Student: What surface of the target does this nanobody cover?

Tutor: It lies across a helical face rich in charged side chains and reaches toward the N-terminal segment beside it. The target is a DUF3072 domain-containing protein from Aurantimonadaceae.

Student: Here is the target sequence: MMYSSKFDHPKHGTYAHPQDVLKDDELSESEKQTVLEEWAASLKHILHNDPDAPQVKATKESLDEAIERLAAGRT

And the starting nanobody: EVQLVESGGGVVQPGGSLRLSCAASGFTFSNYYMSWVRQAPGKGPEWVSWIARDGIATFYADSVKGRFTISRDNSKNTLYLQMNSLRPEDTALYYCATDKSYNSDEFSSSQGTLVTVSS

The two are predicted to dock like this:
């Protein structure tokens, strides 16, 4: 089964790539962190149901990198 | 101690509805992601739905999307699952689970309530 790499956040909008969250000037840094973490949490549940979903693994790795980049920029 | 107690299971006809509740205590409920998990007889667990800490972002397995609605009331420390248009394949033991963080494998889960959908 092909999984979408997009994340539809009902409050903040739709993101095709984790880096797009970082570029969204409508979000505070706290909101960016929340969106990235919620996206990552949703993918963890998909991987629990289907641990061999390679597109999901790649997106999760990109999310982890985006979260780390955001944390570094806040210090 | 984390405590999760679910209720609302039972026997229902196809096309019917049930609402499950999960009462939480022993932790700061609003700091945790919550999920509903089901396990059908002879099958492994399936994560059915997930909800963000503030209750706004939600996620559903494709098998239940459009029929089930997850919600939470952080003032009552309670998680809900509204199940509509129930089908025989929805028959399973349903339980709620906490998820400490987006990147943690640590869970606490309830014992489960049986939902049976049959004529």
């Amino acid at each position: 089964m092909m999984y979408s790499s997009k994340f539809d956040h009902p409050k903040h909008g739709t993101y095709a790539h984790p880096q797009d969250v970082l570029k969204d000037d409508e979000l505070s840094e706290s909101e960016k962190q929340t969106v990235l973490e919620e996206w990552a949490a949703s993918l963890k549940h998909i991987l629990h149901n289907d641990p061999d979903a390679p597109q999901v693994k790649a997106t999760k790795e990109s999310l982890d990198e985006a979260i780390e980049r955001l944390a570094a920029g806040r210090t | 101690e984390v405590q999760l107690v679910e209720s609302g299971g039972g026997v229902v006809q196809p096309g019917g509805s049930l609402r499950l509740s999960c009462a939480a205590s022993g932790f700061t409920f609003s700091n945790y992601y919550m999920s509903w998990v089901r396990q059908a007889p002879g099958k492994g667990p399936e994560w059915v739905s997930w909800i963000a800490r503030d209750g706004i972002a939600t996620f559903y397995a494709d098998s239940v999307k459009g029929r089930f609605t997850i919600s939470r009331d952080n003032s009552k420390n309670t998680l809900y699952l509204q199940m509509n248009s129930l089908r025989p394949e929805d028959t399973a033991l349903y339980y709620c689970a906490t998820d400490k963080s987006y990147n943690s494998d640590e869970f606490s889960s309830s014992q489960g309530t049986l939902v049976t959908v049959s004529s």

How should I read the results?

Tutor: The structures and binding outcomes are all predictions, with no measurements behind them. Numbering runs sequentially along each chain rather than following an antibody scheme, and every substitution is in the binder.

Student: The first round combines Ile56Glu and Phe59Leu, in and beside CDR2. What happens?

Tutor: The pair is predicted to be advantageous and is carried forward. Ile56 rests against target Pro10 and Lys11, whereas Glu56 forms a salt bridge with that lysine. Phe59 lies against target Ile46, while the smaller leucine only grazes Ile46 and Ser42. Other contacts shift too, and binder Arg53 loses its salt bridge to target Glu37. The new charge pair is a plausible source of the gain, but neither substitution is tested alone.

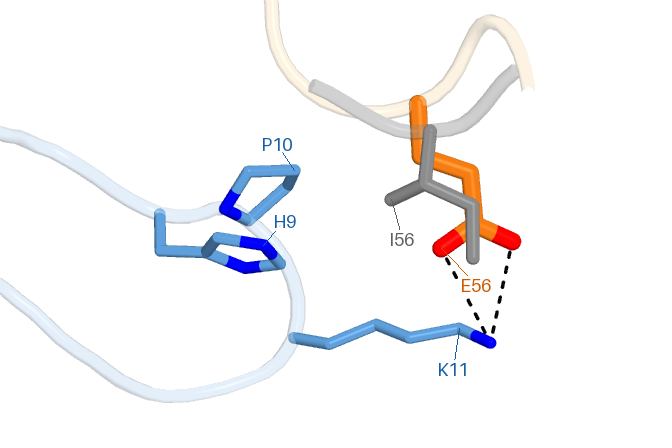
Ile56Glu near target His9, Pro10 and Lys11, with the old side chain gray, the new one orange and target residues blue. Here and below, any dashes link polar atoms that lie close in one sampled model; the text counts only contacts that most of the models share.

Student: What about Tyr33Phe, in CDR1?

Tutor: Predicted binding is much weaker than for the best design so far. Tyr33 sits against target Ala41, and the variant has no reliable placement on the target. Only a hydroxyl is removed, and the contacts do not explain so large an effect.

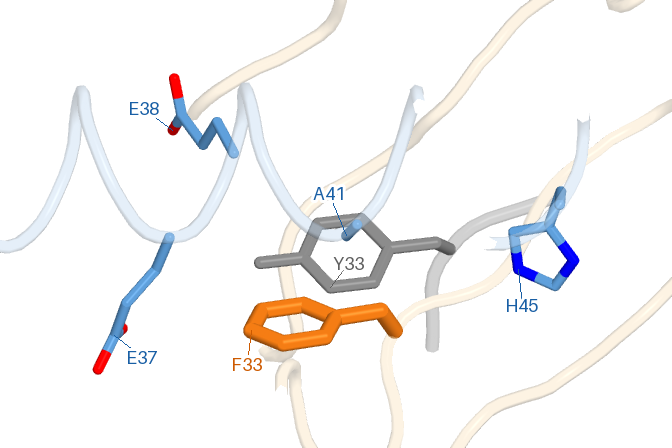
Tyr33Phe with target Glu37, Glu38, Ala41 and His45.

Student: And Asp99Gln with Glu106Trp, in CDR3?

Tutor: Together they are predicted to be very damaging. Asp99 makes a salt bridge to target Lys44 and a hydrogen bond to His45, while Glu106 has no consistent partner on the target. No dependable complex emerges for the variant. Losing the charge pair could be responsible, but so could adding a bulky tryptophan.

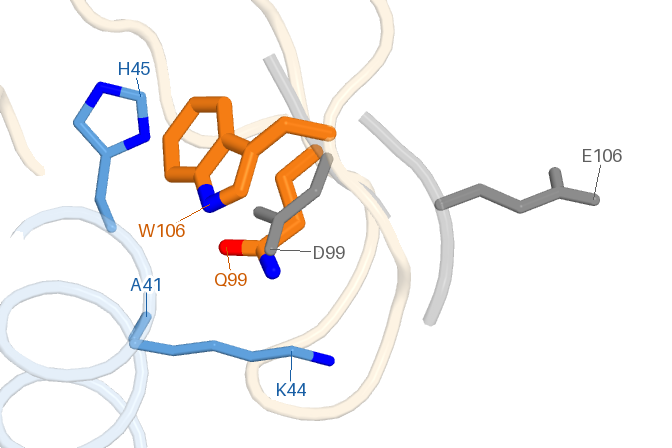
Asp99Gln and Glu106Trp with target Ala41, Lys44 and His45.

Student: How does Tyr102Arg fare in the same loop?

Tutor: It is expected to be a much weaker binder. The tyrosine lies against target Glu37, Ala40, Ala41 and Ile67, and with arginine the binding arrangement becomes uncertain. That largely nonpolar helical patch probably suits a flat ring better than a flexible, charged chain.

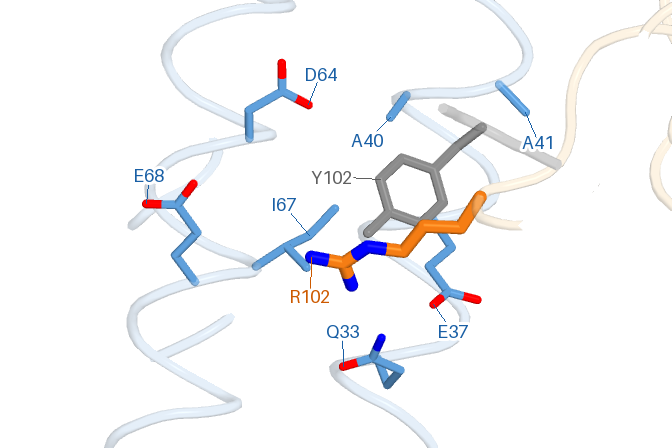
Tyr102Arg laid onto the earlier design's pose, near target Glu37, Ala40, Ala41 and Ile67.

Student: What comes of Trp50Ser with Ala57Val?

Tutor: Predicted binding is far weaker, with no convincing docked position. Trp50, at the start of CDR2, spans target Glu38, Ala41, Ser42 and His45, a surface serine is too small to cover. Ala57 only brushes target Phe7, His9, Pro10 and Glu38. The missing ring is a natural suspect, though valine may contribute.

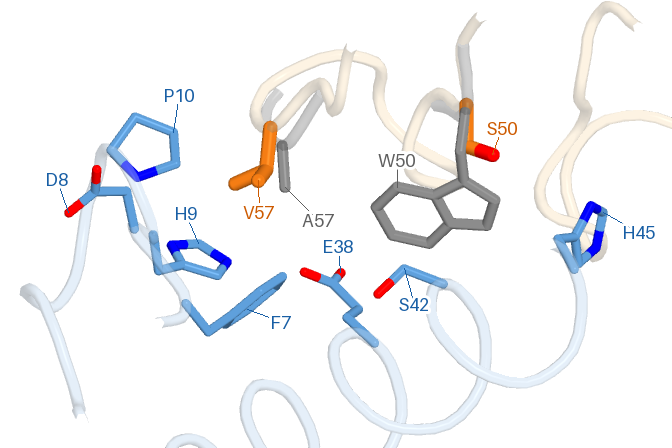
Trp50Ser and Ala57Val laid onto the earlier design's pose, near target Phe7, His9, Glu38, Ser42 and His45.

Student: And if Ala57Val comes with Ala52Ser?

Tutor: That pair is also predicted to be very damaging. Ala52 sits against target Glu38, Ala57 skims the N-terminal segment, and the variant cannot be placed with confidence. Both side chains grow, so crowding is possible, but their effects cannot be separated.

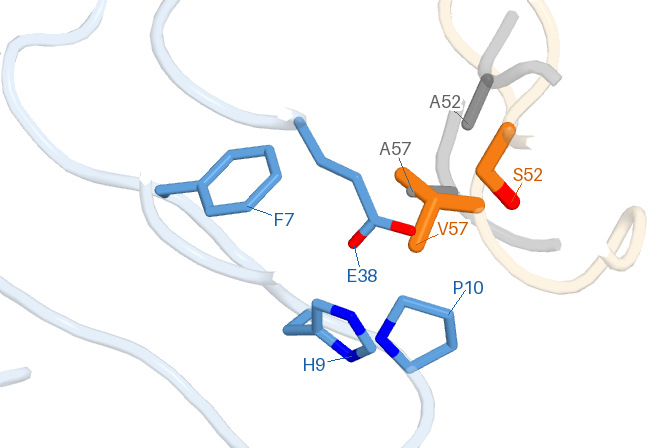
Ala52Ser and Ala57Val with target Phe7, His9, Pro10 and Glu38.

Student: What does Trp50Arg do on its own?

Tutor: It gives much weaker predicted binding. The broad tryptophan contact with the helix gives way to an unresolved arrangement. Arginine is large and could in principle pair with target Glu38, so the result suggests that the aromatic face matters beyond mere size.

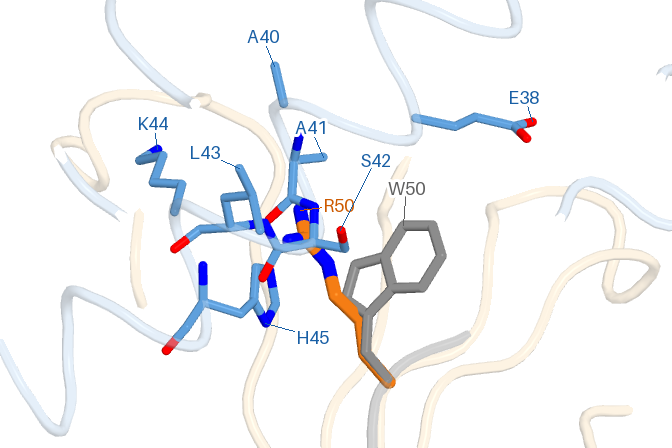
Trp50Arg laid onto the earlier design's pose, near target Glu38, Ala41, Ser42 and His45.

Student: How about Phe107Asn, toward the end of CDR3?

Tutor: This is expected to be a far weaker binder. Phe107 nestles against target Lys44, His45 and His48, and the variant has no trustworthy fit. A small amide probably cannot replace a ring lying against histidines and the hydrocarbon part of a lysine.

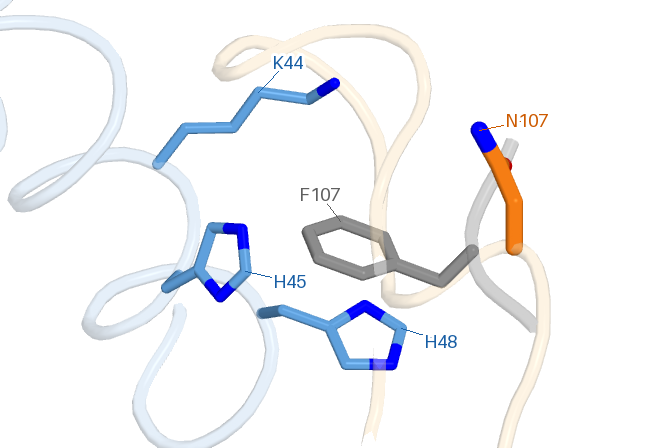
Phe107Asn with target Lys44, His45 and His48.

Student: The next round is Leu59Gln. What is the outcome?

Tutor: Predicted binding is stronger, and Gln59 joins Glu56 in the best design so far. Where leucine scarcely reaches target Ser42 and Ile46, glutamine hydrogen bonds to the backbone of target Lys6 and rests against Phe7. Its amide appears to turn a loose contact into a specific attachment to the N-terminal segment.

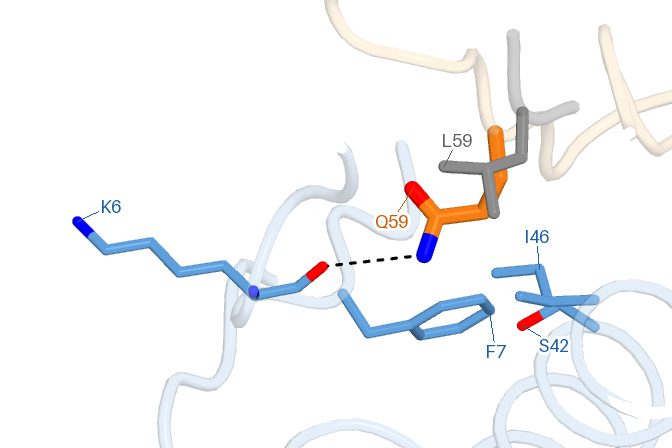
Leu59Gln with target Lys6, Phe7, Ser42 and Ile46.

Student: What does Tyr33Phe do in this background?

Tutor: Here it is predicted to be tolerated, with essentially no change, and tyrosine stays. Either ring contacts target Glu38 and Ala41, so the hydroxyl seems dispensable in this setting. Only position 59 differs from the earlier attempt, which suggests dependence on context or some variability in the predictions.

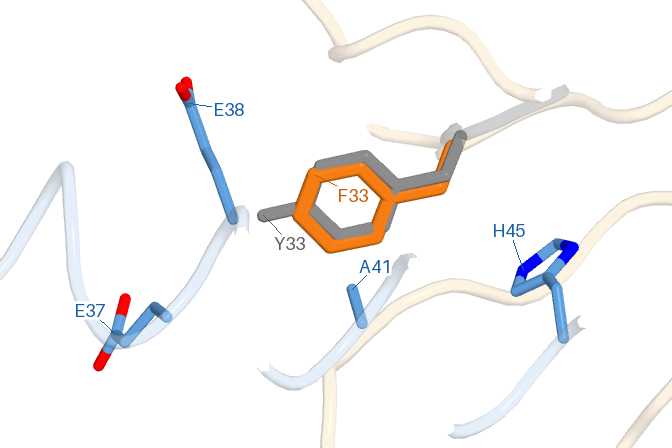
Tyr33Phe beside target Glu37, Glu38, Ala41 and His45.

Student: And Phe107Asp?

Tutor: It is predicted to be severely damaging. Aspartate hardly reaches target Lys44 and His45 and loses His48, all of which the ring covers. Binder Ser35, Val37 and Trp50 also lose contacts, though Gln59 gains one with target Ser42. An acid near a lysine is apparently no substitute for packing.

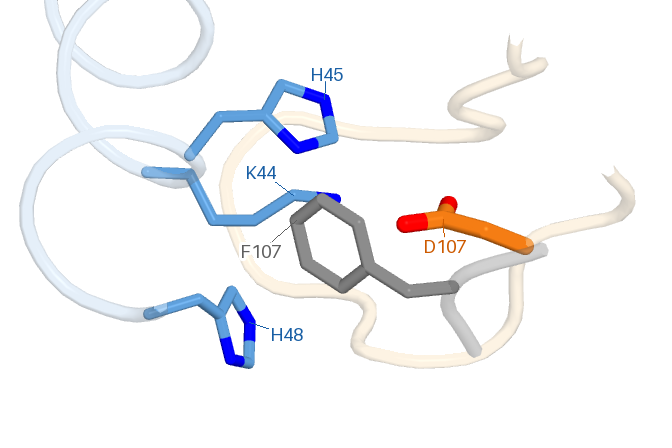
Phe107Asp with target Lys44, His45 and His48.

Student: What follows from Glu56Asp?

Tutor: Predicted binding is much weaker. In this comparison Glu56 lies along target Lys11, whereas aspartate merely grazes Pro10. The charge is the same, so the shorter reach may be the problem.

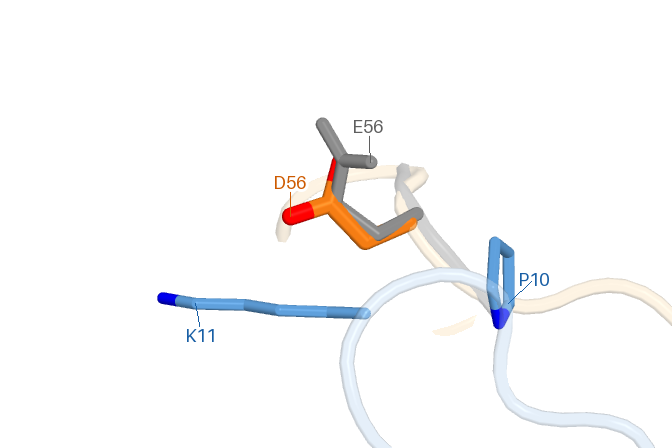
Glu56Asp with target Pro10 and Lys11.

Student: How does Ala52Asn turn out?

Tutor: The variant is expected to be a much weaker binder. Asparagine keeps alanine's contact with target Glu38 and adds a hydrogen bond to it, and binder Asp54 no longer sits near that like charge. Those changes look helpful and leave the result unexplained. Fitting a larger polar group there may carry a cost.

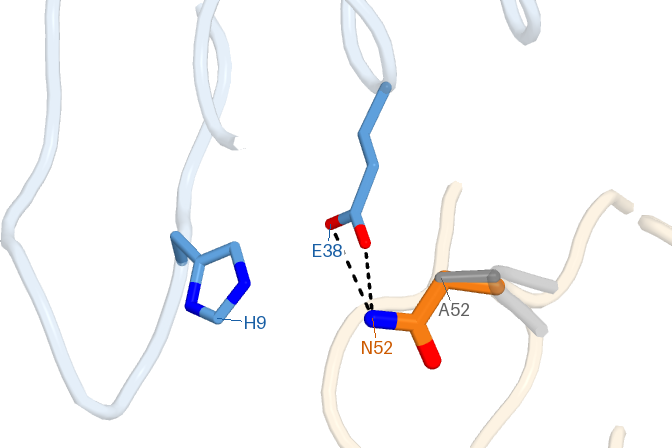
Ala52Asn with target His9 and Glu38.

Student: What if Tyr33Phe and Glu56Asp are combined?

Tutor: The combination is predicted to be very damaging. Phe33 keeps target Ala41 but loses Glu38, while Asp56 makes a salt bridge to target Lys11 in place of glutamate's packing. The outcome matches Glu56Asp alone, and hints that charge pairing is not all that glutamate supplies.

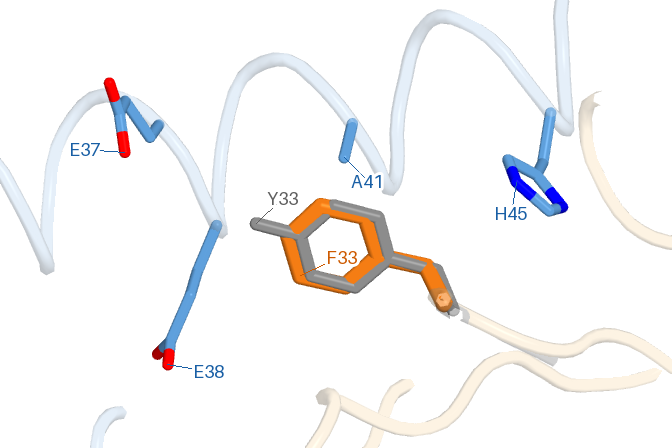
Tyr33Phe near target Glu37, Glu38, Ala41 and His45.

Student: What about Asn31Asp, in CDR1?

Tutor: It is predicted to be advantageous and enters the best design so far. Neither residue touches the target consistently, but binder Ser104 gains a hydrogen bond to target Lys44. Any benefit seems indirect, perhaps through loop positioning or longer-range electrostatics.

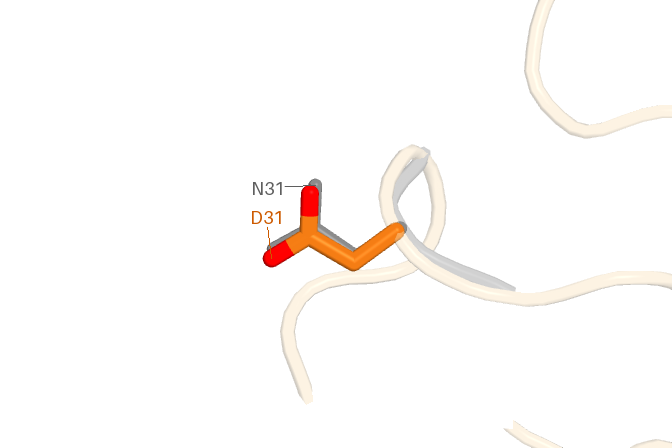
Asn31Asp, with no target residue close enough to be drawn.

Student: And Tyr33Asn on that design?

Tutor: Predicted binding is far weaker. Tyrosine covers target Ala41, and with asparagine no clear binding mode appears. Since phenylalanine can sometimes stand in, the ring is probably the more important feature.

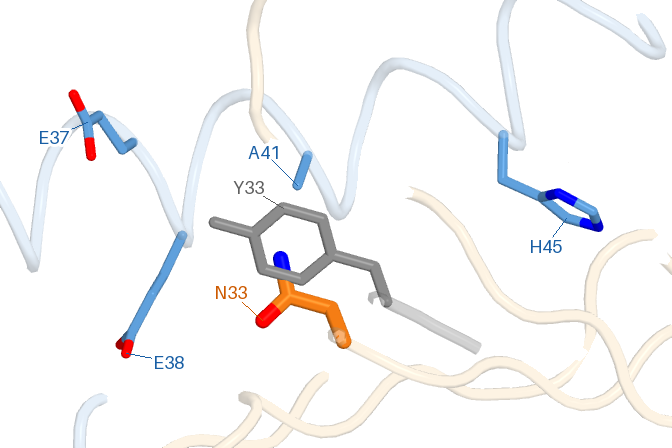
Tyr33Asn with target Glu37, Glu38, Ala41 and His45.

Student: What happens with Trp50Asn?

Tutor: It is predicted to be highly damaging. Trp50 here links target Phe7 with Glu38, Ala41, Ser42 and His45, and the variant lacks a reliable placement. Serine, arginine and asparagine all lack the broad indole surface that this spot seems to need.

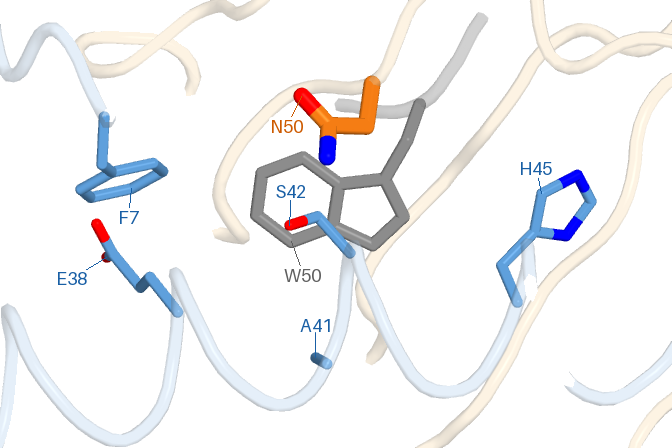
Trp50Asn with target Phe7, Glu38, Ala41, Ser42 and His45.

Student: How does Phe107Arg compare with the best design so far?

Tutor: It is expected to be a far weaker binder. Arginine touches target His48 and hydrogen bonds to it, but gives up Lys44 and His45. The bond from binder Gln59 to target Lys6 also disappears, along with contacts from binder Val37 and Trp50. With neutral, negative and positive polar replacements all faring badly, lost ring packing is the likeliest common cause.

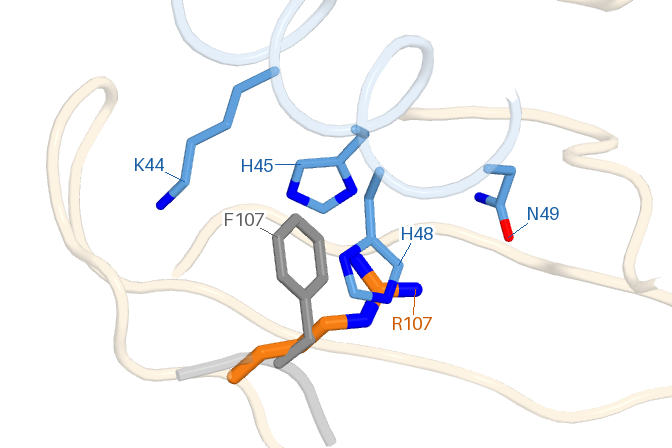
Phe107Arg with target Lys44, His45, His48 and Asn49.

Student: And Ala57Lys?

Tutor: Predicted binding is weaker, so alanine stays. Ala57 now rests against target His9, while lysine reaches Phe7 and Pro10 and forms a salt bridge with Glu38. Binder Ala61 gains a contact with target Tyr3, but binder Glu56 loses its packing with target Lys11, and Gln59 and Asp62 lose hydrogen bonds to target Lys6 and Met2. The new bridge seems not to repay that disruption.

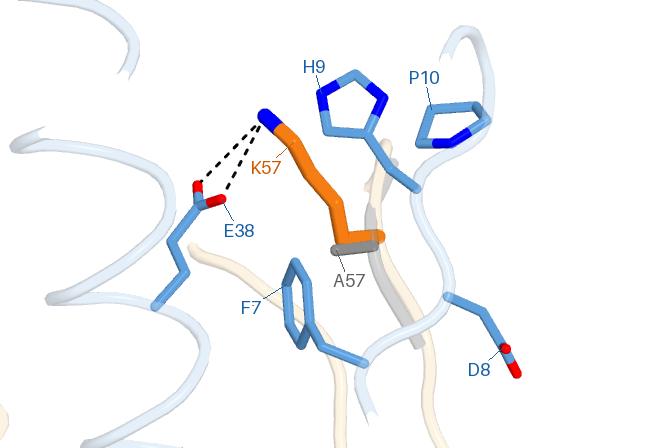
Ala57Lys with target Phe7, His9, Pro10 and Glu38.

Student: Which design is best overall?

Tutor: The one carrying Asn31Asp, Ile56Glu and Phe59Gln, the last reached by way of leucine. Its predicted binding is much stronger than that of the starting nanobody, and its interface is modelled with confidence.

Its sequence is: EVQLVESGGGVVQPGGSLRLSCAASGFTFSDYYMSWVRQAPGKGPEWVSWIARDGEATQYADSVKGRFTISRDNSKNTLYLQMNSLRPEDTALYYCATDKSYNSDEFSSSQGTLVTVSS

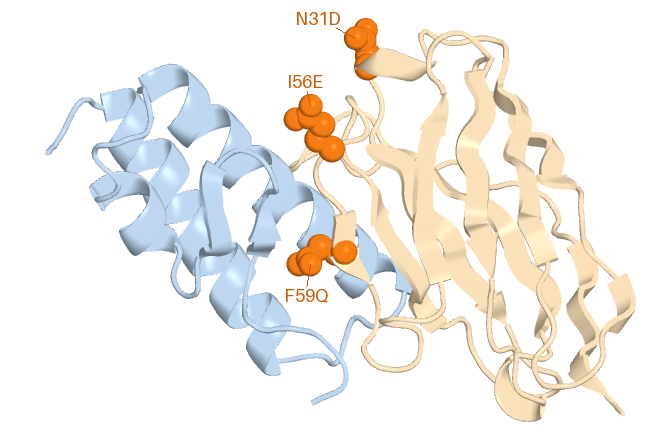
The final complex, with the target pale blue, the binder pale orange and side chains that differ from the start as orange spheres.

Student: So what does this target want from a binder?

Tutor: The predictions favor aromatic side chains along the helical face: binder Trp50 over target Glu38, Ala41, Ser42 and His45, Tyr33 on target Ala41, Tyr102 by target Ala40 and Ile67, and Phe107 against target Lys44, His45 and His48.

Around those rings they favor polar groups with suitable reach, namely Glu56 for target Lys11 and Gln59 for the backbone of target Lys6. Binder Asp99, Ser101 and Ser104 engage target Lys44, though none is tested alone, and Asp31 appears to help without direct contact. Alanine remains the preferred choice among those tried at binder positions 52 and 57.

They disfavor trading the rings for polar or charged side chains, shortening Glu56, or enlarging those alanines, even when the replacement offers a new hydrogen bond or salt bridge.